# Nanobody design against a DUF2922 family protein

The target is a DUF2922 family protein from Bacillota.

Target sequence: MKVLELKFDTEIGKIVTISISDPKPNLTPDQIKTAMTAIIDSDVFHKEGYKFTAINQARIVARDVTEFDLMS

Starting nanobody, numbered sequentially along the chain: QVQLVETGGGLVQPGGSLRLSCTASGFNFSVYTMNWVRQAPGKGLEWLSGIWGLLDTTYYADSVKGRFTISRDNAKNTLYLQMNSLQPDDTAVYFCAKHRDIYLPLRGSLDGLGYWGQGTQVTVSS

The predicted pose of the binder on its target:
């Protein structure tokens, strides 16, 4: 399972992450930048007093799990 | 004021297809996640599908994956659900729903769905 993390700077210096499960394959940096810019420009996130001010980071996080059989 | 209006329901035979529409107003349609939910007779609400248009991200419940396709037209502020291979147990009232926040929809979750349409009846019967 993969998660796309979109990280934003805020007015108060806190970094906020929006997470997207199972993102489409082959997303380009330009597509991600365009989406993050649209989120910032929408100004809909300021409800809690945190206006997003800039793109901080975007990354895909994947977790692989290997379970060992430890039955006695 | 957020308004969601579903259309396109009706009677269809098993194996048939139907396309539902949901016209939205009163919010920035392009940045919010939109969802389809259904309620079969005598049952609770079942989340079916969600879409976030900024990165063409779609999600489906296992019960409809491969048969239903969610899409949206931002120019018309309209959400669609294409339903193929319909069976009698797909009979339900189908609702269009908007999350209160612009975050992506939670997979398989009704949590945070704060705005609903009136619903449209889909009946699959011979």
């Amino acid at each position: 399972m993969k998660v796309l993390e979109l990280k934003f700077d805020t007015e108060i210096g806190k970094i906020v992450t929006i997470s997207i499960s199972d993102p489409k394959p082959n997303l380009t940096p330009d597509q991600i930048k365009t989406a993050m810019t649209a989120i910032i420009d929408s100004d809909v996130f300021h409800k809690e007093g945190y206006k997003f001010t800039a793109i901080n980071q975007a990354r895909i996080v994947a977790r692989d799990v290997t379970e060992f059989d430890l039955m006695s | 004021q957020v308004q969601l209006v579903e259309t396109g329901g009706g009677l269809v035979q098993p194996g048939g297809s139907l396309r539902l529409s949901c016209t939205a107003s009163g919010f920035n349609f392009s940045v919010y996640t939109m969802n389809w939910v259904r309620q079969a007779p005598g049952k609770g609400l079942e989340w079916l599908s969600g879409i976030w248009g900024l990165l063409d991200t779609t999600y489906y419940a296992d019960s409809v994956k491969g048969r239903f396709t969610i899409s949206r037209d931002n120019a018309k502020n309209t959400l669609y659900l294409q339903m193929n291979s319909l069976q009698p147990d797909d009979t339900a009232v189908y609702f269009c729903a908007k999350h209160r926040d612009i975050y992506l929809p939670l997979r398989g979750s009704l949590d945070g769905l704060g705005y609903w349409g009136q619903g449209t009846q889909v009946t699959v019967s011979s």

The structures here are computed, so every effect on binding is a prediction rather than a measurement.

## The target's helix and neighbouring strand

Is Leu54→Thr in the binder harmful or helpful? Harmful, the prediction suggests. Leu54, in CDR2, rests against Ala35 and Ile39 on a target helix, and the threonine mutant cannot be placed reliably on the target. A shorter, more polar side chain probably covers this hydrophobic surface poorly. The starting design remains the parent, the sequence from which the next mutant is made.

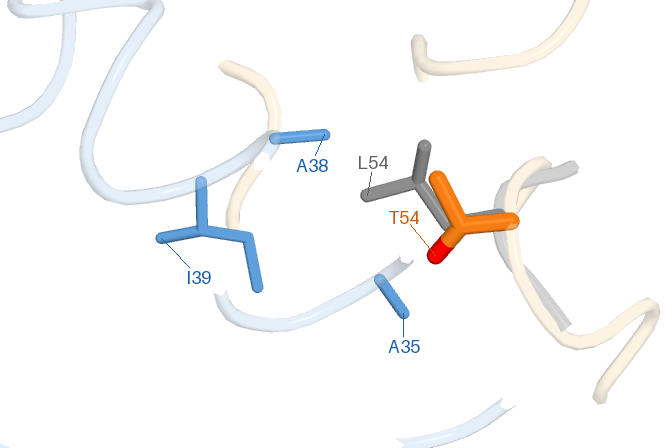
Leu54→Thr beside target Ala35, Ala38 and Ile39, with the old side chain in gray, the new one in orange and target residues in blue. These views use one predicted model apiece and draw its polar contacts as dashes; the text counts only contacts that most of the models share.

How does Asn28→Thr + Leu104→Arg + Pro105→Ile alter the interaction with the target? The predicted interaction is greatly enhanced, and this mutant becomes the parent. In CDR3, Pro105 has no lasting contact, whereas Ile105 hydrogen-bonds backbone to backbone with target Ser19 and Ser21 and lies against target Ile20. Position 104 gives up that isoleucine and only grazes Ser19. In CDR1, previously unengaged position 28 reaches target Val44.

Elsewhere, binder Val31 also meets Val44, binder Tyr32 hydrogen-bonds to target Glu48, and binder Tyr103 trades contact with target Ile18 for a backbone bond to Ser19. The salt bridge from binder Arg107 to target Asp22 is lost. Replacing proline frees a backbone NH and may let CDR3 pair with the target strand, though this mutant alone cannot apportion the credit.

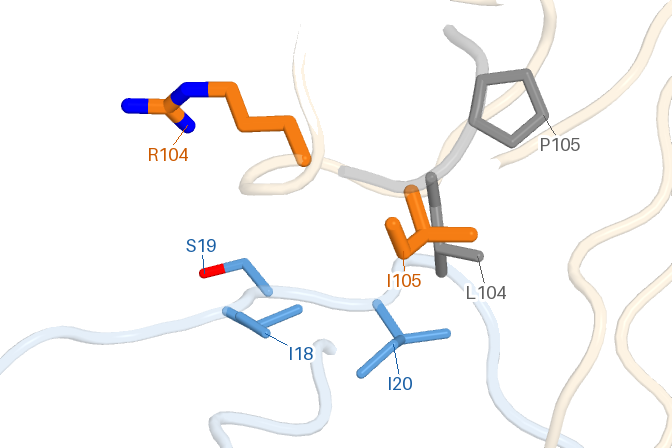
Pro105→Ile + Leu104→Arg near target Ile18, Ser19 and Ile20, with the old binder laid onto the new pose.

True or false: Ile105→Leu makes the nanobody a weaker binder? True, it is predicted to become much weaker. Leucine touches target Ile18 and Ile20 but loses the backbone bonds to Ser19 and Ser21. Despite some new hydrophobic contacts, the binder also loses Tyr103's backbone bond and the CDR1 links from Thr28 to target Val44 and Tyr32 to target Glu48. Isoleucine branches at its β-carbon and favors an extended backbone, which may be why its isomer cannot stand in.

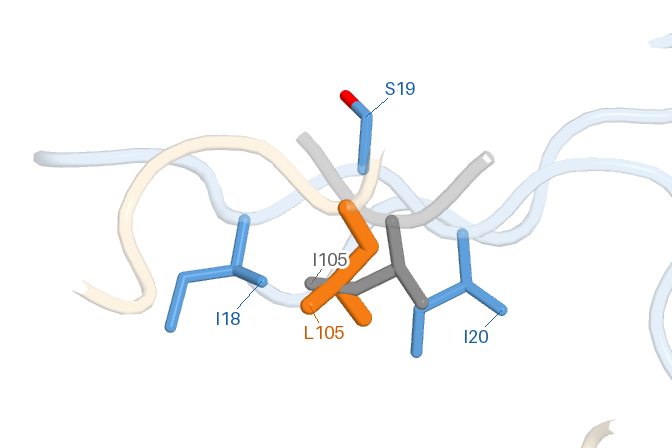
Ile105→Leu beside target Ile18, Ser19 and Ile20.

Assume Ile102→Phe + Arg104→Leu + Ile105→Glu is introduced. Is binding predicted to drop? Yes, steeply. Phe102 keeps the parent's contact with target Phe45 and adds Ile18, but neither Leu104 nor Glu105 holds on to the target. The strand pairing disappears, along with the same CDR1 links. Placing a charge beside hydrophobic target Ile20 is a plausible cause, although the other changes may contribute.

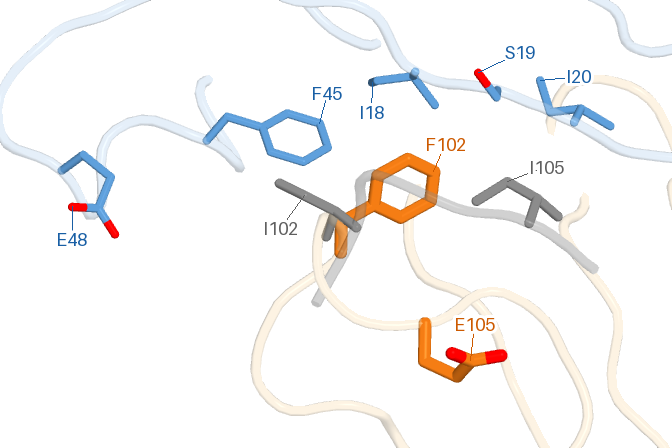
Ile102→Phe + Ile105→Glu with target Ile18, Ser19, Ile20, Phe45 and Glu48.

## CDR1, CDR2 and the flanks of CDR3

Is Val31→Ser + Tyr59→Asn harmful or helpful? Very harmful, by the prediction, which yields no trustworthy bound arrangement. In the parent, Val31 sits against target Val44, while Tyr59 lies on target Ser21 and hydrogen-bonds to its backbone. Serine offers less hydrophobic surface, and asparagine may be too short to reach the strand. Either could explain the loss.

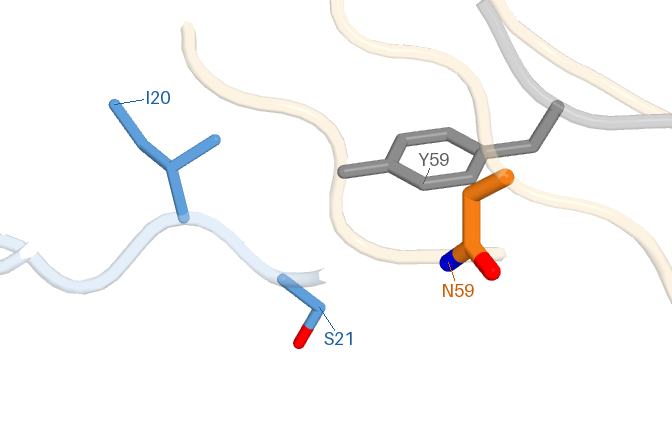
Tyr59→Asn beside target Ile20 and Ser21.

What does Tyr32→Ser + Ile102→Phe do to the interaction? The modelled interaction is diminished. Binder Tyr32 touches target Val44 and hydrogen-bonds to Glu48, and serine does neither. Phe102 meets target Phe45 as isoleucine does, and binder Arg107 regains its salt bridge to target Asp22. The contacts point toward the missing tyrosine, but its effect is not isolated.

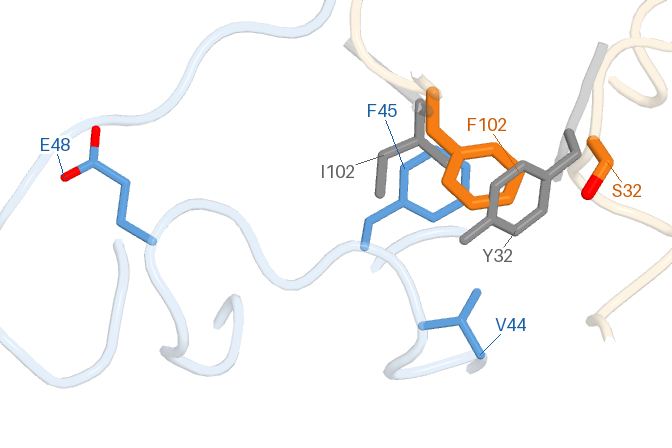
Ile102→Phe + Tyr32→Ser near target Val44, Phe45 and Glu48.

True or false: Gly112→Asp weakens binding? False, predicted binding strengthens, and Asp112 is carried forward in the new parent. This CDR3 position has no persistent contact with the target before or after, and binder Tyr32 even loses its packing against target Val44. The contacts do not explain the gain. An effect on the loop's flexibility is possible, but speculative.

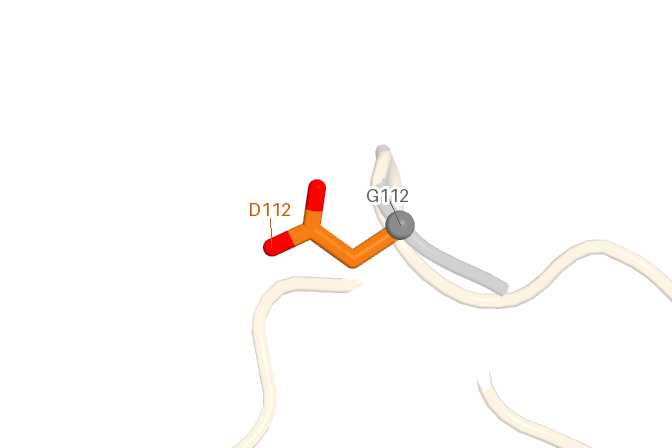
Gly112→Asp, with no target residue close enough to be drawn.

Suppose the binder carries Trp52→Phe + Leu106→Ser + Ser109→Asn. Is binding predicted to drop? No, it is predicted to stay about level, and the parent is kept. In CDR2, Trp52 touches target Ile20 and Ile39, while the smaller phenylalanine reaches only Ile20. Position 106 still just brushes target Ser21, and position 109 stays unengaged. New contacts from binder Tyr32 and Ile102 to target Val44 may offset the smaller ring.

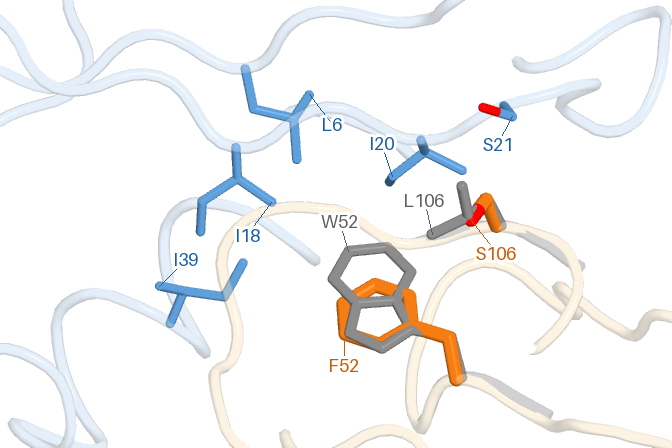
Trp52→Phe + Leu106→Ser with target Leu6, Ile18, Ile20, Ser21 and Ile39.

## The centre of CDR3 and the CDR2 patch

Is Tyr103→Ser harmful or helpful? Severely harmful to predicted binding. The parent's tyrosine lies against target Val16 and Phe45 and hydrogen-bonds to Glu48. Serine keeps only the backbone bond to target Ser19, and extra contacts from binder Tyr32 and Ile102 do not compensate. Backbone pairing therefore seems insufficient here: the large aromatic side chain probably matters because it spans the gap between the target's strand and helix.

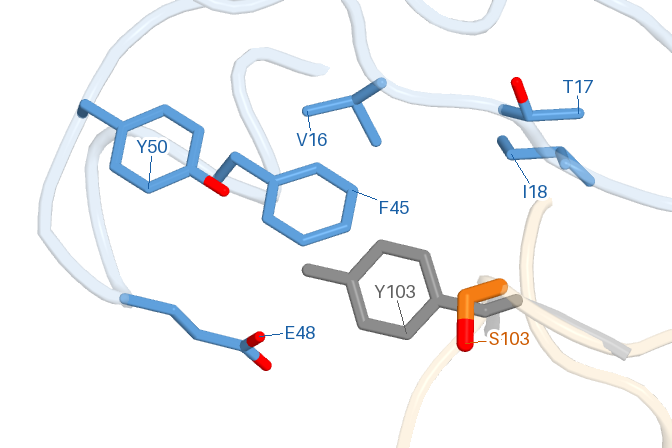
Tyr103→Ser among target Val16, Ile18, Phe45, Glu48 and Tyr50.

How does Trp52→Leu + Leu55→Ile affect the interaction? It is greatly diminished in the prediction, and no dependable complex emerges. The parent's Trp52 covers target Ile20 and Ile39, and its Leu55 fits against target Leu27, Gln31 and Ala35. Both replacements are hydrophobic, so size or shape probably matters too, though the two effects cannot be separated.

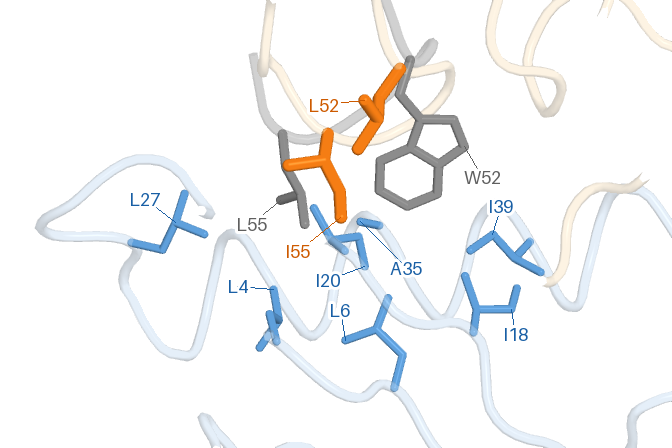
Leu55→Ile + Trp52→Leu laid onto the parent's pose, near target Ile20, Leu27, Ala35 and Ile39.

True or false: Arg104→Gln + Leu106→Ser makes a weaker binder? False, it is predicted to make a stronger one, and both changes pass into the new parent. Before and after, position 104 only skims target Ser19 and position 106 only skims target Ser21, so these contacts offer no explanation. Neutral polar side chains may simply suit such marginal positions. Leu106→Ser also appears in the earlier mutant that stays level, but neither change is tested alone.

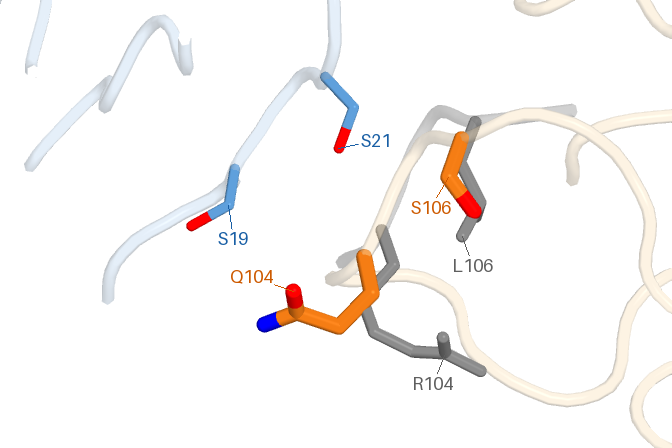
Arg104→Gln + Leu106→Ser beside target Ser19 and Ser21.

Assume Leu55→Ser + Ile105→Ser + Ser106→His is introduced. Is binding expected to fall? Yes, sharply, and the binder's position on the target becomes uncertain. The parent's Leu55 meets target Leu27 and Ala35, its Ile105 pairs with the strand and covers target Ile20, and its Ser106 hardly reaches target Ser21. Stripping hydrophobic side chains from both loops is a likely cause, although a cost from histidine cannot be excluded.

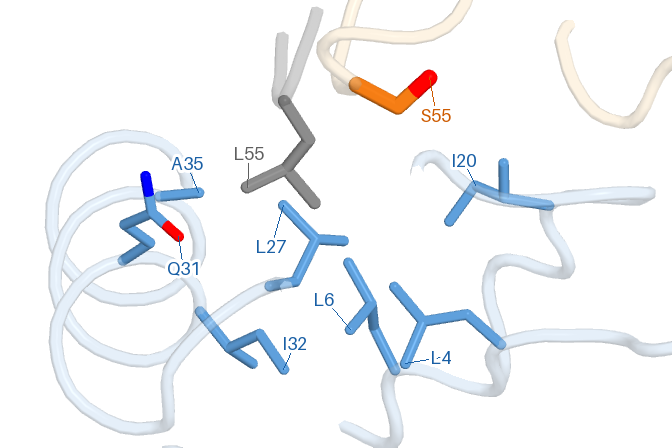
Leu55→Ser laid onto the parent's pose, near target Leu27, Gln31, Ile32 and Ala35.

How does Ile105→Pro alter the interaction? The computed interaction is greatly diminished. Proline touches target Ile18 and Ile20, but the backbone bonds to Ser19 and Ser21 vanish, as does binder Tyr59's bond to Ser21. Added hydrophobic contacts from binder Val31 and Ile102 do not rescue it. This reversion isolates position 105 and, with the leucine result, suggests that pairing needs both a free backbone NH and a side chain that favors a strand.

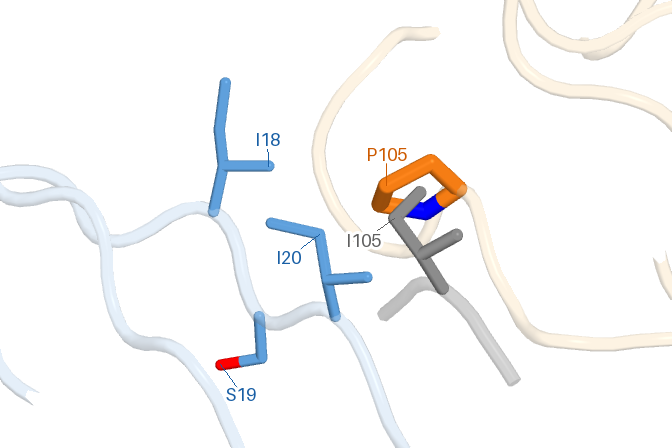
Ile105→Pro beside target Ile18, Ser19 and Ile20.

True or false: Ile102→Asp loosens the binder's hold on the target? True, predicted binding weakens. Binder Ile102 leans on target Phe45 and Glu48, whereas aspartate keeps no stable contact. A carboxylate is probably a poor neighbour for both a nonpolar ring and another negative charge.

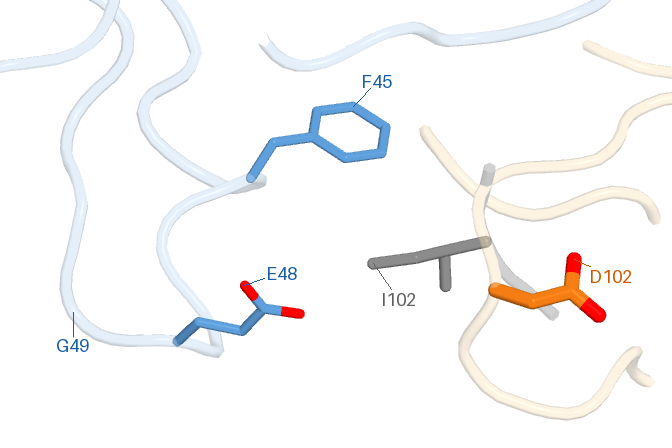
Ile102→Asp near target Phe45, Glu48 and Gly49.

## The surface from target Leu27 to Glu48

If Leu55→Met is introduced, is binding predicted to drop? Yes, it is predicted to drop. Methionine retains leucine's contacts with target Leu27 and Ala35 and even adds Ile32, so lost contacts do not account for the result. Its more flexible chain may cost more to hold still, or fit less snugly. Touching more of the target is no guarantee of improvement.

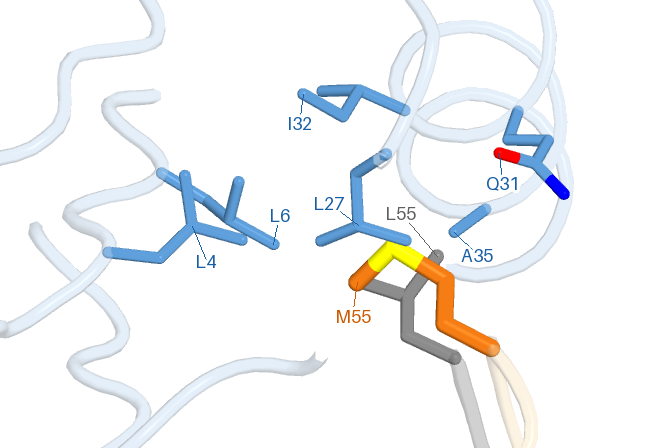
Leu55→Met among target Leu27, Gln31, Ile32 and Ala35.

Is Leu54→Phe + Thr57→Ser + Ile102→Thr harmful or helpful? Harmful, as modelled. Phe54 extends leucine's contact with target Ile39 to Ala35 and Phe45, and position 57 remains at the fringe of target Ile20. Thr102 keeps target Phe45 but loses Glu48. The bulky ring may crowd the helix, or threonine may be too polar for its site; the combination leaves this open.

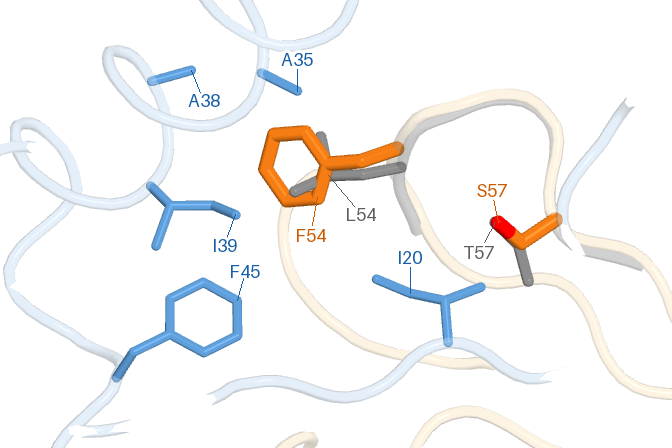
Leu54→Phe + Thr57→Ser with target Ile20, Ala35, Ala38, Ile39 and Phe45.

What does Val31→Ile + Tyr32→Lys do to the interaction? It diminishes the predicted interaction. The parent's Val31 touches target Val44, Phe45 and Glu48, while isoleucine misses Glu48. Lys32 lies against target Val44, as binder Thr28 now does, and tyrosine's hydrogen bond to Glu48 is gone. Lysine could in principle form a salt bridge with that glutamate, but none appears. Losing touch with it may be the cost of this pair.

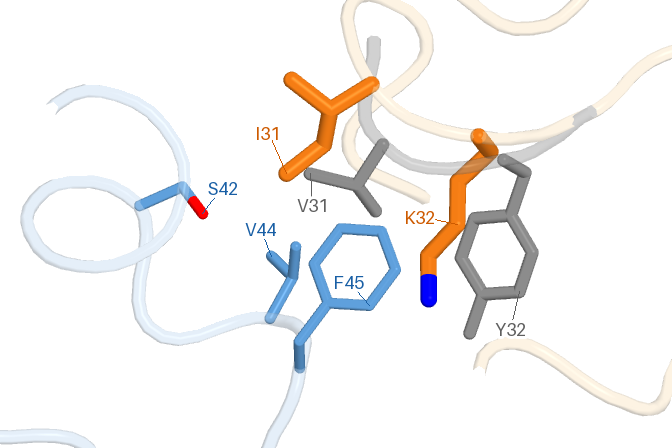
Val31→Ile + Tyr32→Lys near target Ser42, Val44 and Phe45, with the old binder laid onto the new pose.

True or false: Trp52→Tyr makes the nanobody a weaker binder? True, it is expected to be weaker. In this parent, Trp52 covers target Ile18 and Ile20. Tyrosine reaches only Ile20, and binder Leu55 slips off target Leu27. Since the similarly sized phenylalanine is tolerated in an earlier combination, the trouble may be a polar hydroxyl in hydrophobic surroundings, although that mutant has a different parent and additional changes.

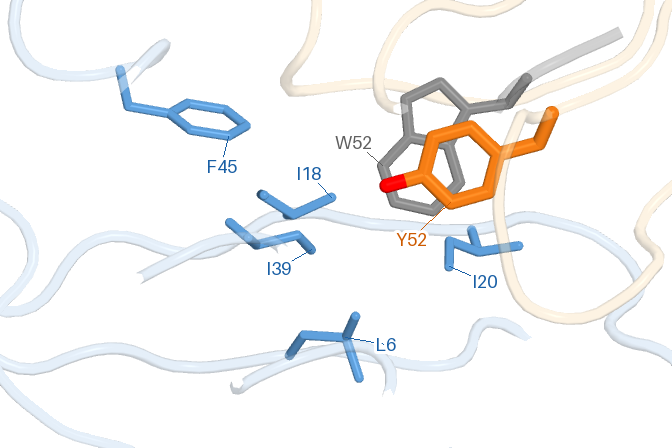
Trp52→Tyr among target Leu6, Ile18, Ile20, Ile39 and Phe45.

Assume Leu55→Phe + Ile102→Met + Gln104→Thr is introduced. Is binding predicted to drop? Yes, by a wide margin, with no convincing placement on the target. The changes affect Leu55's seat on target Leu27 and Ala35, Ile102's on target Phe45 and Glu48, and Gln104's glancing contact with target Ser19. An oversized ring at position 55 would fit the poor showing of other replacements there, but no single change can be blamed.

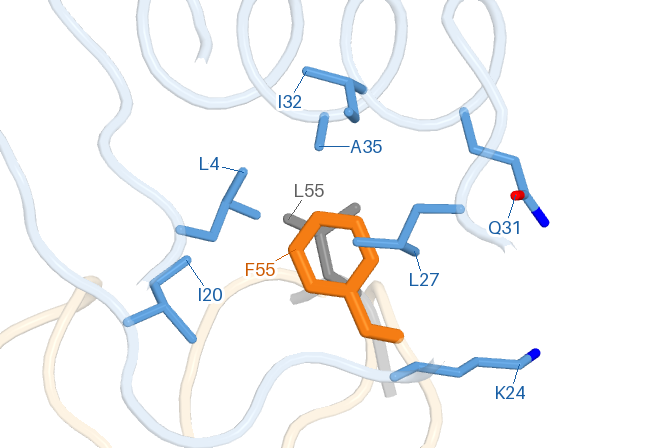
Leu55→Phe near target Lys24, Leu27, Gln31, Ile32 and Ala35.

## The whole interface

The best design carries Asn28→Thr + Leu104→Gln + Pro105→Ile + Leu106→Ser + Gly112→Asp. It is predicted to bind far better than the starting nanobody, with moderate confidence in its modelled interface.

Its sequence: QVQLVETGGGLVQPGGSLRLSCTASGFTFSVYTMNWVRQAPGKGLEWLSGIWGLLDTTYYADSVKGRFTISRDNAKNTLYLQMNSLQPDDTAVYFCAKHRDIYQISRGSLDDLGYWGQGTQVTVSS

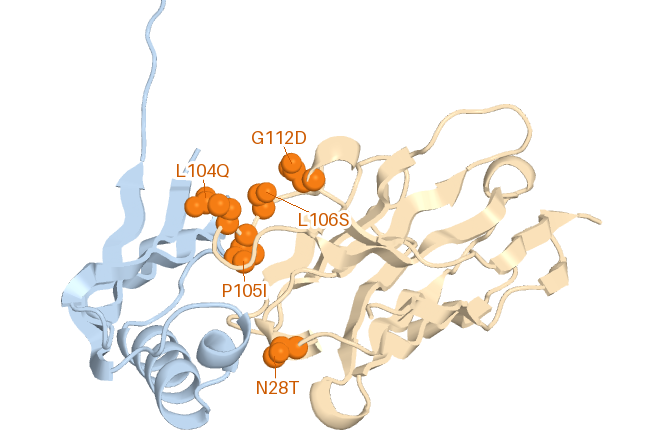
The final complex, with the target in pale blue, the binder in pale orange and the side chains that differ from the start as orange spheres.

What does this target want from a binder? The predictions favor a CDR3 that pairs its backbone with the target strand at Ser19 and Ser21. Binder position 105 does best with β-branched isoleucine over target Ile20, position 103 with tyrosine reaching target Val16 and Phe45, and position 102 with hydrophobic isoleucine against Phe45. Neutral polar residues suit binder positions 104 and 106 as a pair, and aspartate is favored at 112 for reasons the contacts do not reveal.

In CDR2, they favor a large, mostly nonpolar ring at position 52 over target Ile20, and leucines at 54 and 55 against target Ile39, Leu27 and Ala35. Around this core, the best design has binder Tyr59 hydrogen-bonded to target Ser21 and binder Asp56 in a salt bridge with target Lys24, while Thr28, Val31 and Tyr32 of CDR1 gather around target Glu48. None of these outer residues is tested alone.

The predictions argue against proline or leucine at binder position 105, a small side chain at 103, a negative charge at 102, threonine at 54 and tyrosine at 52. They also discourage replacing Leu55, even with methionine. On this surface, they favor side chains that match in shape as well as in hydrophobicity.